Substitutions in a nanobody against a Rhodotorula EF-hand protein

The target was an EF-hand domain-containing protein from Rhodotorula: MSDIDKTQVPETTEAAAPDAAPSVLLTEEGELSDKFYEILQTVFLKHAKFPESVADEQDPLKRAKAGSMGRTEMNAFAKATNGSDLPNDQWEELTTYLDVNDNTELTFKGFISLYSLQTENDEAETNKDLEHWGYDPKTLELVSRSTTEEKVEEKAE

The starting nanobody, numbered sequentially along its chain, was: EVQLVESGGGLVQPGGSLRLSCAASGGKYPVKLFGWFRQAPGKEREFVAAINWSAGKTAYADSVKGRFTISADNSKNTAYLQMNSLKPEDTAVYYCAKMYLFDADDWGQGTLVTVSS

Backbone model:
Amino acid sequence: MSDIDKTQVPETTEAAAPDAAPSVLLTEEGELSDKFYEILQTVFLKHAKFPESVADEQDPLKRAKAGSMGRTEMNAFAKATNGSDLPNDQWEELTTYLDVNDNTELTFKGFISLYSLQTENDEAETNKDLEHWGYDPKTLELVSRSTTEEKVEEKAE
Amino acid sequence: EVQLVESGGGLVQPGGSLRLSCAASGGKYPVKLFGWFRQAPGKEREFVAAINWSAGKTAYADSVKGRFTISADNSKNTAYLQMNSLKPEDTAVYYCAKMYLFDADDWGQGTLVTVSS
């Protein structure tokens, strides 16, 4: 089961609005914006594991392309982003449709595809993930911790 | 919503071949994840194949692996299912779907494939 469960998709009709404004997350062609791609690269680098062959790699994209997220890494990512582990049946389905390596671990390409699909189908869920990672979903800029200290106890906005 | 139209079904003898097409339209973006499913009379709909165009990933049910090939033409927003070495147990209505990950968001009307002597 995906992260959609917490927000209940049929609750709002705002997704039916016409294409009046471009998304900061997707281009007009449906590709990831450069800023969103870089955020996803940063998040993947934080949660993935890496082979020794890239221990000295300084190019973050080359390093990310060598990384992977197995079950352990994905559970840590899911806890950090949504508050709970990813159920087994959701892991099995996710690894069926997304790019994985020979050990059935999610690649960077697979992680990018996950968010491309999620953002196209439920942008509000992606905005919540961005907020949990510390980004303003409207600007994609990292939010200063000093301005949010009092609000952390209630709900990040 | 995305509209999906399947074509290419028909009657074929065992060992024969068919090529199904699924044309998608009406969405904001081209479909990234196509799925093919089938439903035989009295059975539940079952997964056949999927293609994640953006990741270059294909997946197949064990019962069709090696006989069926899924492909997509992103410029035409169209998926294809090449079905070779058809068997009577492949008889079903075949459905195309736009998938999110775990389940379909939009379905086509289905196209009947009958494999019979």
């Amino acid at each position: 089961m995906s992260d959609i469960d917490k927000t209940q998709v049929p609750e709002t009709t705002e997704a039916a609005a016409p294409d009046a404004a471009p998304s900061v997350l997707l281009t007009e062609e449906g590709e990831l914006s450069d800023k969103f791609y870089e955020i996803l690269q940063t998040v993947f680098l934080k949660h993935a594991k890496f082979p020794e062959s890239v221990a000295d790699e300084q190019d973050p994209l080359k390093r990310a392309k060598a990384g992977s997220m197995g079950r352990t890494e994905m559970n840590a990512f899911a806890k950090a982003t949504n508050g709970s582990d990813l159920p087994n049946d959701q892991w099995e389905e996710l690894t069926t449709y997304l790019d994985v390596n020979d050990n059935t671990e999610l690649t960077f390409k697979g992680f990018i595809s996950l968010y491309s699909l999620q953002t196209e189908n439920d942008e509000a869920e992606t905005n919540k993930d961005l907020e949990h990672w510390g980004y303003d979903p409207k600007t994609l800029e990292l939010v200063s911790r000093s301005t949010t200290e009092e609000k952390v106890e209630e709900k990040a906005e | 919503e995305v509209q999906l139209v399947e074509s290419g079904g028909g009657l074929v003898q065992p060992g024969g071949s068919l090529r199904l097409s699924c044309a998608a339209s009406g969405g904001k973006y081209p479909v990234k994840l196509f799925g093919w499913f089938r439903q035989a009379p009295g059975k539940e709909r079952e997964f056949v194949a999927a293609i994640n165009w953006s990741a270059g990933k294909t997946a197949y049910a064990d019962s069709v692996k090696g006989r069926f090939t899924i492909s997509a033409d992103n410029s035409k927003n169209t998926a294809y299912l090449q079905m070779n070495s058809l068997k009577p147990e492949d008889t079903a209505v075949y459905y195309c779907a736009k998938m999110y990950l775990f389940d379909a968001d939009d379905w086509g009307q289905g196209t009947l494939v009958t494999v019979s002597s």

All structures and binding effects here were computed, and none was measured.

Round 1. F102H, in the binder's CDR3, was predicted to enhance affinity. Phe102 had rested against the target's Gln90 and Glu93. Histidine stayed against Glu93, which its backbone now hydrogen-bonded, and gained packing and a hydrogen bond with the target's Tyr97. A polar side chain apparently suited this spot, and the variant became the working design.

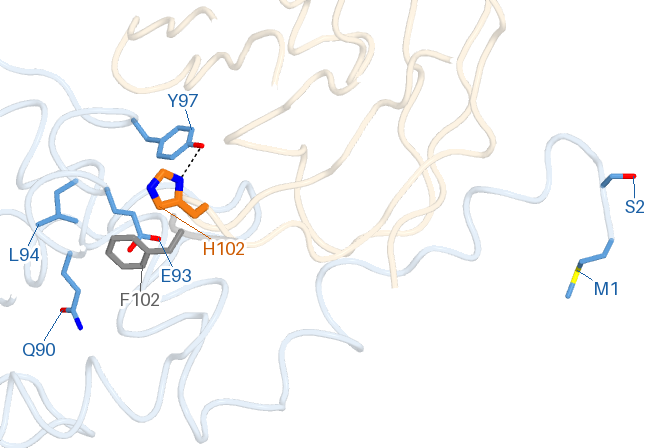
F102H near the target's Gln90, Glu93 and Tyr97, with the old side chain gray, the new one orange and target residues blue. Only one of the repeated predictions is pictured each time, with dashes for its possible hydrogen bonds; the description keeps to bonds found in a majority of the models.

Round 2. With Y29I in CDR1 and N52D in CDR2, predicted affinity fell sharply. Tyr29 had lain against a target loop (Leu26 and Glu28 to Gly30) and Glu120. Asn52 had hydrogen-bonded to the target's Ser113 and Tyr97 backbone, and aspartate lacks its amide donor. That may have mattered, but the variant could not be placed reliably, and we dropped the pair.

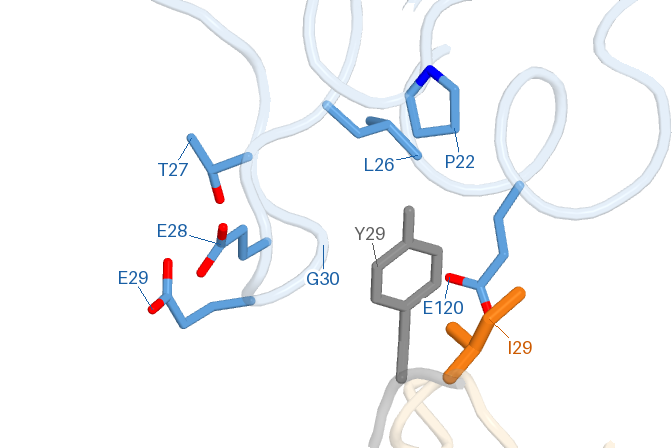
Y29I overlaid on the earlier pose, near the target's Leu26, Glu29 and Glu120.

Round 3. Given Y29P, A50L and Y100P, the binder was expected to bind far worse. Ala50, in CDR2, had sat against the target's Tyr97, and Tyr100, in CDR3, against its Leu117, Gln118 and Asn121. Prolines can distort loops and leucine needs more room than alanine, but no dependable pose emerged to test either idea.

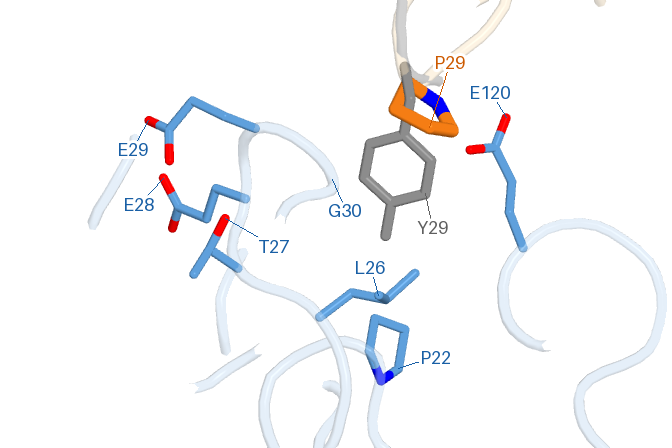
Y29P overlaid on the earlier pose, beside the target's Leu26 to Gly30.

Round 4. The combination of Y29T, Y100F and D103L was predicted to reduce affinity greatly. It removed one tyrosine's ring, the other's hydroxyl, and a CDR3 aspartate that only grazed the target's Glu93. The binding geometry was again uncertain, leaving the cause unresolved.

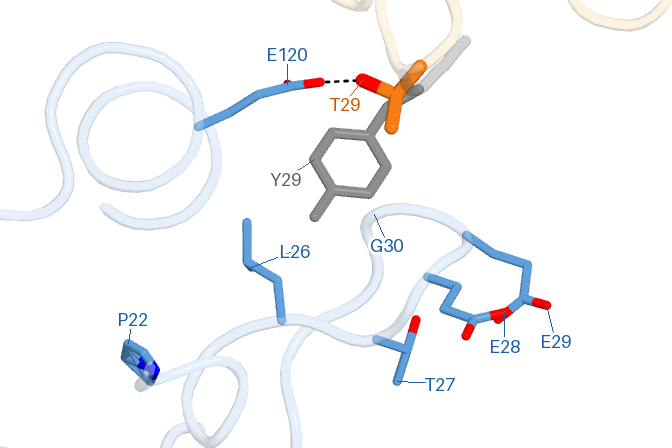
Y29T with the target's Leu26, Glu29, Gly30 and Glu120.

Round 5. Where Y29S was made alone, predicted affinity was roughly preserved. Serine gave up the ring's loop contacts but hydrogen-bonded to the target's Glu120, while the binder's Lys98 lost its bond to the target's Asn121. The ring thus seemed dispensable, at least with a polar contact in exchange. The working design kept Tyr29.

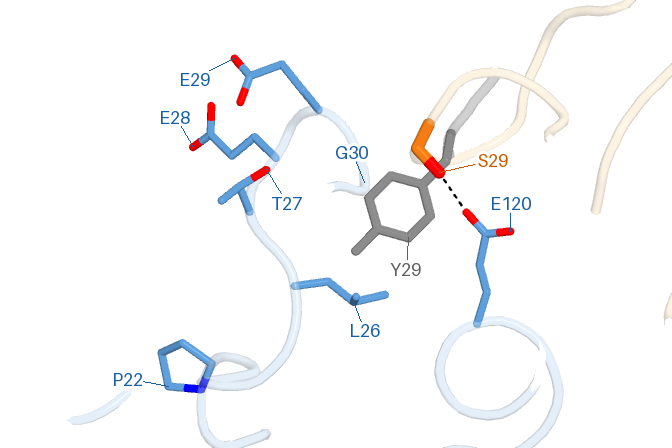
Y29S near the target's Glu120 and Leu26 to Gly30.

Round 6. With Y100H, the binder was expected to bind worse. The smaller ring still met the target's Leu117 and Asn121 but no longer Gln118. Hydrogen bonds from the binder's Lys98 to Asn121 and its His102 to Tyr97 also disappeared. Tyrosine probably covered this helical surface better, so it stayed.

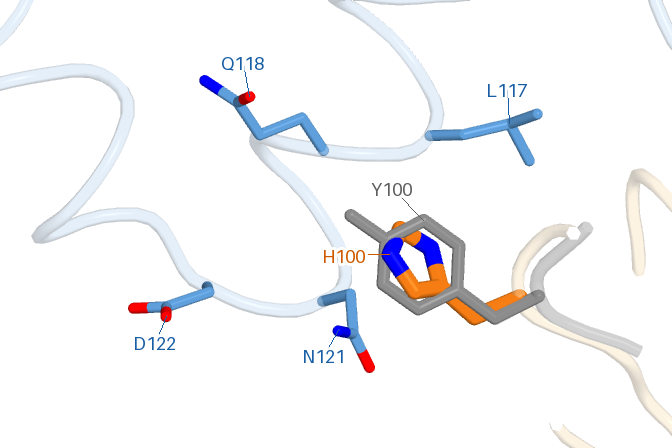
Y100H beside the target's Leu117, Gln118 and Asn121.

Round 7. Together, Y29L, P30K and Y100E were strongly affinity-reducing in the prediction. Leu29 kept part of the loop contact, and Lys30, like the proline, hardly engaged the target. Glu100 hydrogen-bonded to the target's Asn121 but left Leu117 and Gln118. Despite some gains elsewhere, the same two neighboring hydrogen bonds vanished as in round 6. Position 100 was a plausible culprit, though not an isolated one.

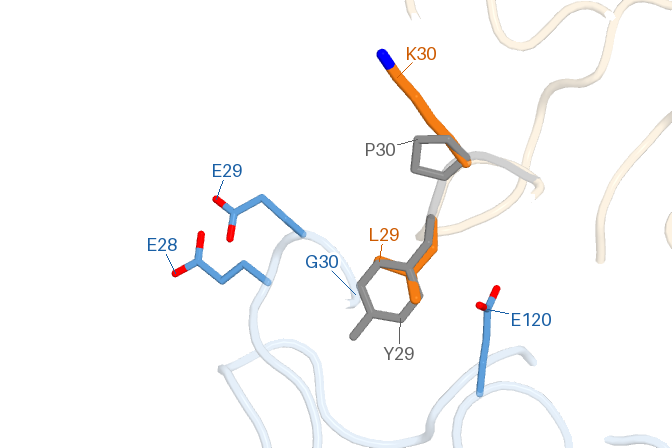
Y29L and P30K near the target's Glu29, Gly30 and Glu120, with the old binder overlaid on the new pose.

Round 8. When K32M in CDR1 was paired with A59L in CDR2, computed affinity plunged. Ala59 had merely brushed the target's Thr96, whereas Lys32 had formed a salt bridge with its Glu120, hydrogen-bonded to its Gly30 backbone and touched Leu117. Methionine cannot replace that charged amine, a likely cost, although the variant gave no trustworthy pose.

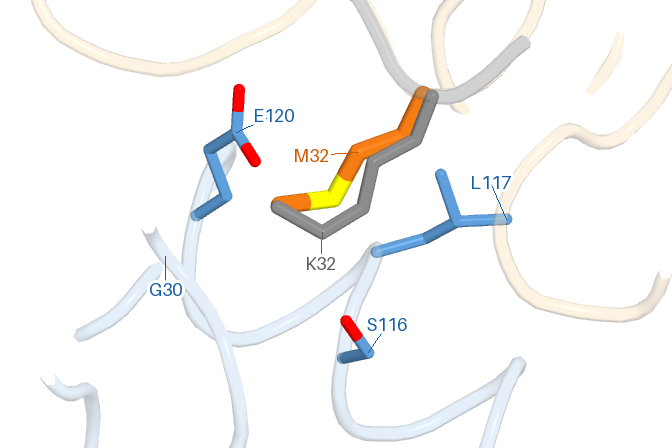
K32M overlaid on the earlier pose, near the target's Gly30, Leu117 and Glu120.

Round 9. With S54D and A55V in CDR2, the binder was expected to bind better. Valine turned alanine's glancing contacts into packing against the target's Asp99 and Lys109. Asp54 only skirted the target's Lys109, Ser113 and Ser116. Added bulk, or a negative charge near lysine, could have helped, and both substitutions entered the working design.

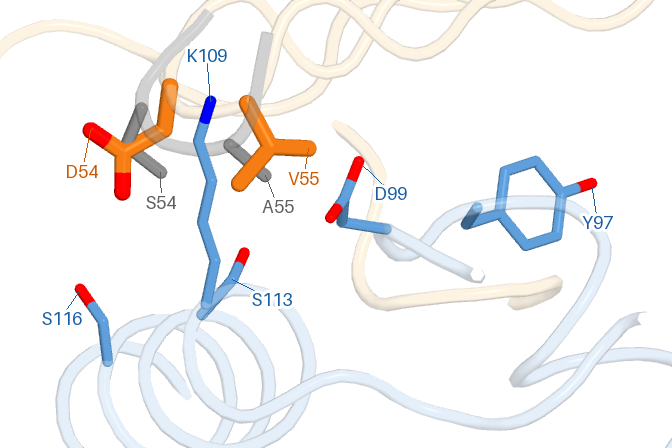
S54D and A55V near the target's Asp99, Lys109, Ser113 and Ser116.

Round 10. The D54G, Y100L and L101M variant was predicted to lose much affinity. The pose shifted, and Gly54 remained peripheral. Leu100 retained only the target's Asn121. In CDR3, Leu101 had nestled against the target's Leu94, Tyr97 and Leu98; methionine traded Tyr97 for Leu114 and Leu117. Those new hydrophobic contacts evidently did not offset the combined losses.

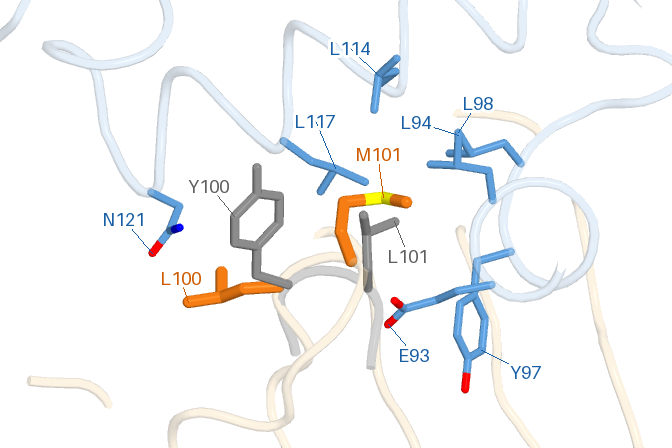
Y100L and L101M among the target's Leu94, Tyr97, Leu98, Leu114, Leu117 and Asn121.

Round 11. When Y100H was made in the updated working design, predicted affinity declined. In a shifted pose, histidine hydrogen-bonded to the target's Asn121 but lost both Leu117 and Gln118. As in round 6, the broader reach of tyrosine seemed to matter, and one hydrogen bond did not replace it.

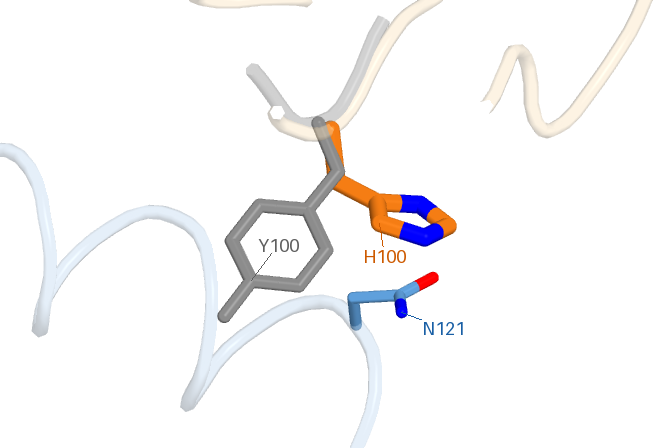
Y100H by the target's Asn121, with the old binder overlaid on the new pose.

Round 12. With L33R in CDR1, the binder was expected to bind far worse. Leu33 had bridged the target's Tyr97 and Leu117. No convincing pose was found for arginine, but a long, charged side chain probably fitted poorly between these largely nonpolar neighbors. We kept leucine.

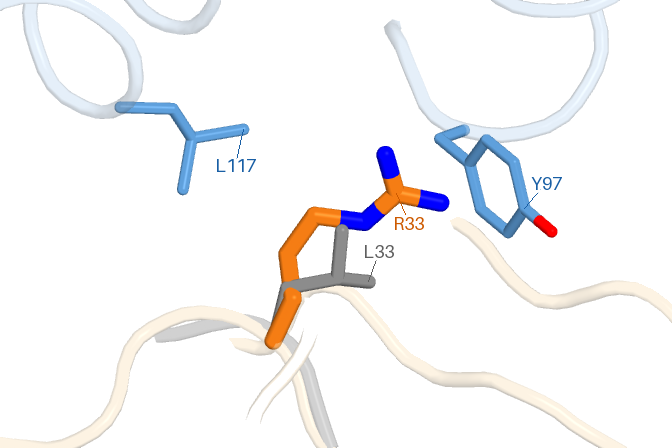
L33R overlaid on the earlier pose, with the target's Tyr97 and Leu117.

Round 13. Combined, Y29H, V55E and A59K were predicted to reduce affinity severely. Glutamate put an acid where valine had touched the target's Asp99 and Lys109, and lysine added bulk and charge near its Thr96. Repulsion from Asp99 was conceivable, but the complex was too uncertain to single out any substitution.

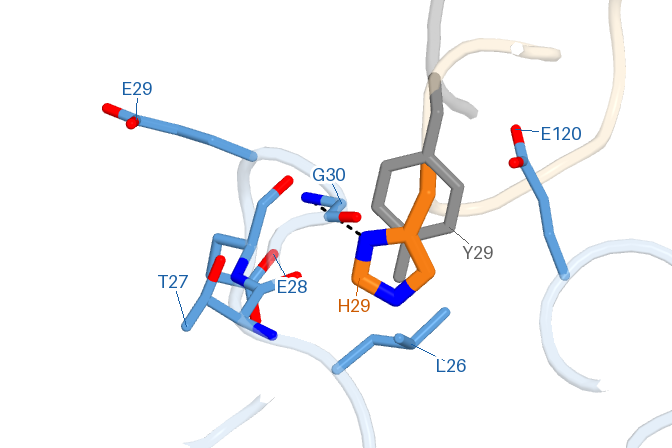
Y29H with the target's Leu26, Glu29, Gly30 and Glu120.

Round 14. Where Y29H, Y100Q and L101A were made, modelled affinity dropped steeply. His29 hydrogen-bonded to the target's Glu120 and Glu28 backbone. However, Gln100 held only Asn121, and Ala101 was too short for firm contact with the target's Leu94, Tyr97 and Leu98. Thinner CDR3 packing likely outweighed the polar gains.

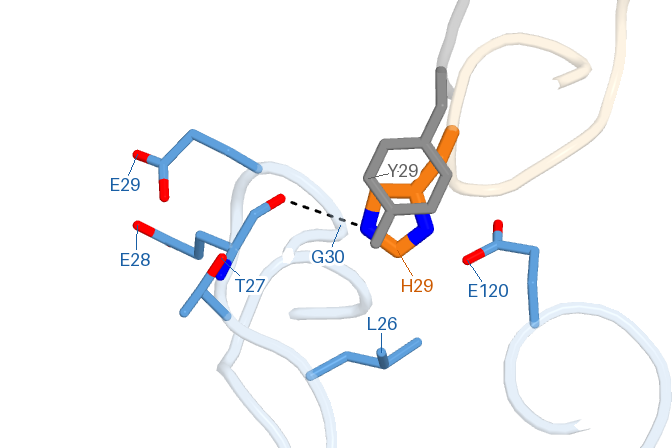
Y29H near the target's Glu28, Gly30 and Glu120.

Round 15. With T58R in CDR2, the binder was expected to bind about equally well. Threonine had only just reached the target's Thr96, and arginine found no lasting partner. There seemed little to gain or lose here, and Thr58 remained.

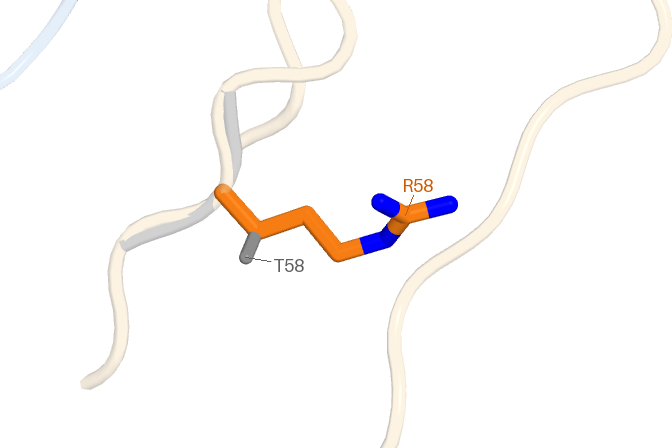
T58R, with the old binder overlaid on the new pose and no target residue close enough to draw.

Round 16. P30L, in CDR1, was predicted to be roughly affinity-neutral. Proline had skimmed the target's Glu29 and Glu120, and leucine skimmed only Glu120. This position apparently lay at the margin of the interface, and the working design was unchanged.

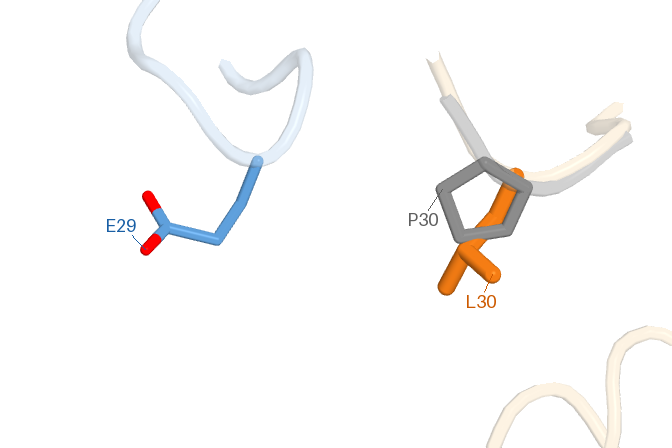
P30L near the target's Glu29.

Round 17. With H102D, D103L and D105N in CDR3, predicted affinity climbed. His102 had by then engaged only the target's Glu93. Asp102 bonded to Glu93 through its backbone and restored packing and a hydrogen bond with Tyr97, despite bringing two acids close together. Leu103 lightly touched the target's Lys6, Gln8 and Pro10, while Asn105 made no consistent contact. The binder's Lys98 gained a salt bridge to the target's Glu120, perhaps freed by the removal of nearby aspartates. All three were kept, with their individual contributions unresolved.

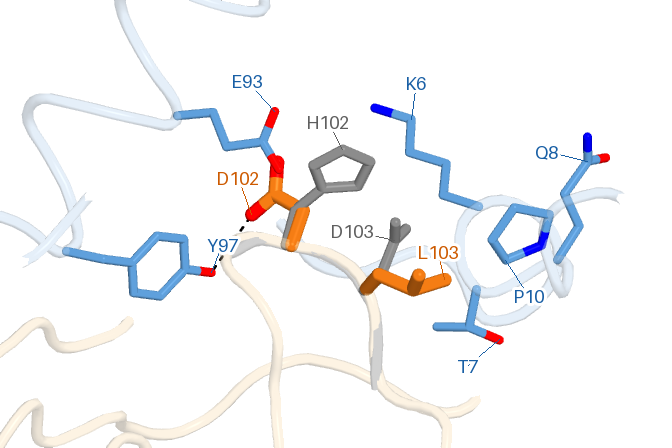
H102D and D103L near the target's Lys6, Gln8, Pro10, Glu93 and Tyr97, with the old binder overlaid on the new pose.

That variant was the best overall, with a confidently modelled interface and much stronger predicted binding than the start. It carried S54D, A55V, F102D, D103L and D105N: EVQLVESGGGLVQPGGSLRLSCAASGGKYPVKLFGWFRQAPGKEREFVAAINWDVGKTAYADSVKGRFTISADNSKNTAYLQMNSLKPEDTAVYYCAKMYLDLANDWGQGTLVTVSS

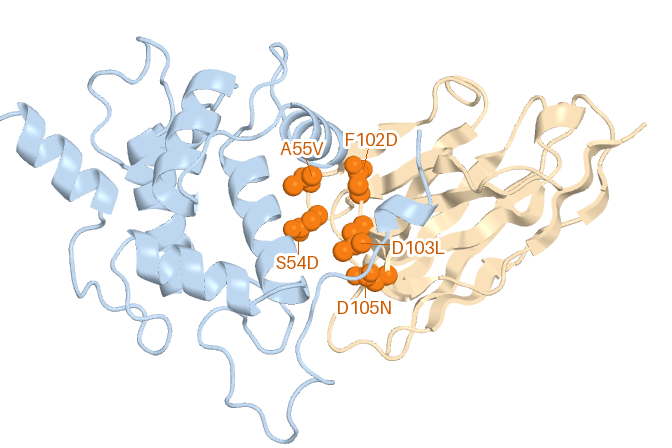
The final complex, with the target pale blue, the binder pale orange and side chains that differ from the start as orange spheres.

So what did this target want? The predictions favored covering its Tyr97 and Leu117 and their helical neighbors with nonpolar or aromatic side chains. The clearest cases were the binder's Leu33 and Tyr100, with Ala50, Met99 and Leu101 completing the patch. Around it, the favored design placed Lys32 and Lys98 against the target's Glu120, Asn52 against its Ser113 and Tyr97 backbone, and Val55, accompanied by Asp54, near its Lys109. At binder position 102, a polar residue able to hydrogen-bond to Tyr97 featured in two predicted gains. Binder positions 29, 30 and 58 each tolerated a substitution without benefit.

The predictions argued most directly against arginine at binder position 33 and histidine at 100. More tentatively, since these substitutions came in groups, they disfavored other replacements of Tyr100, shortening Leu101, removing the charge of Lys32, and putting acids at 52 or 55.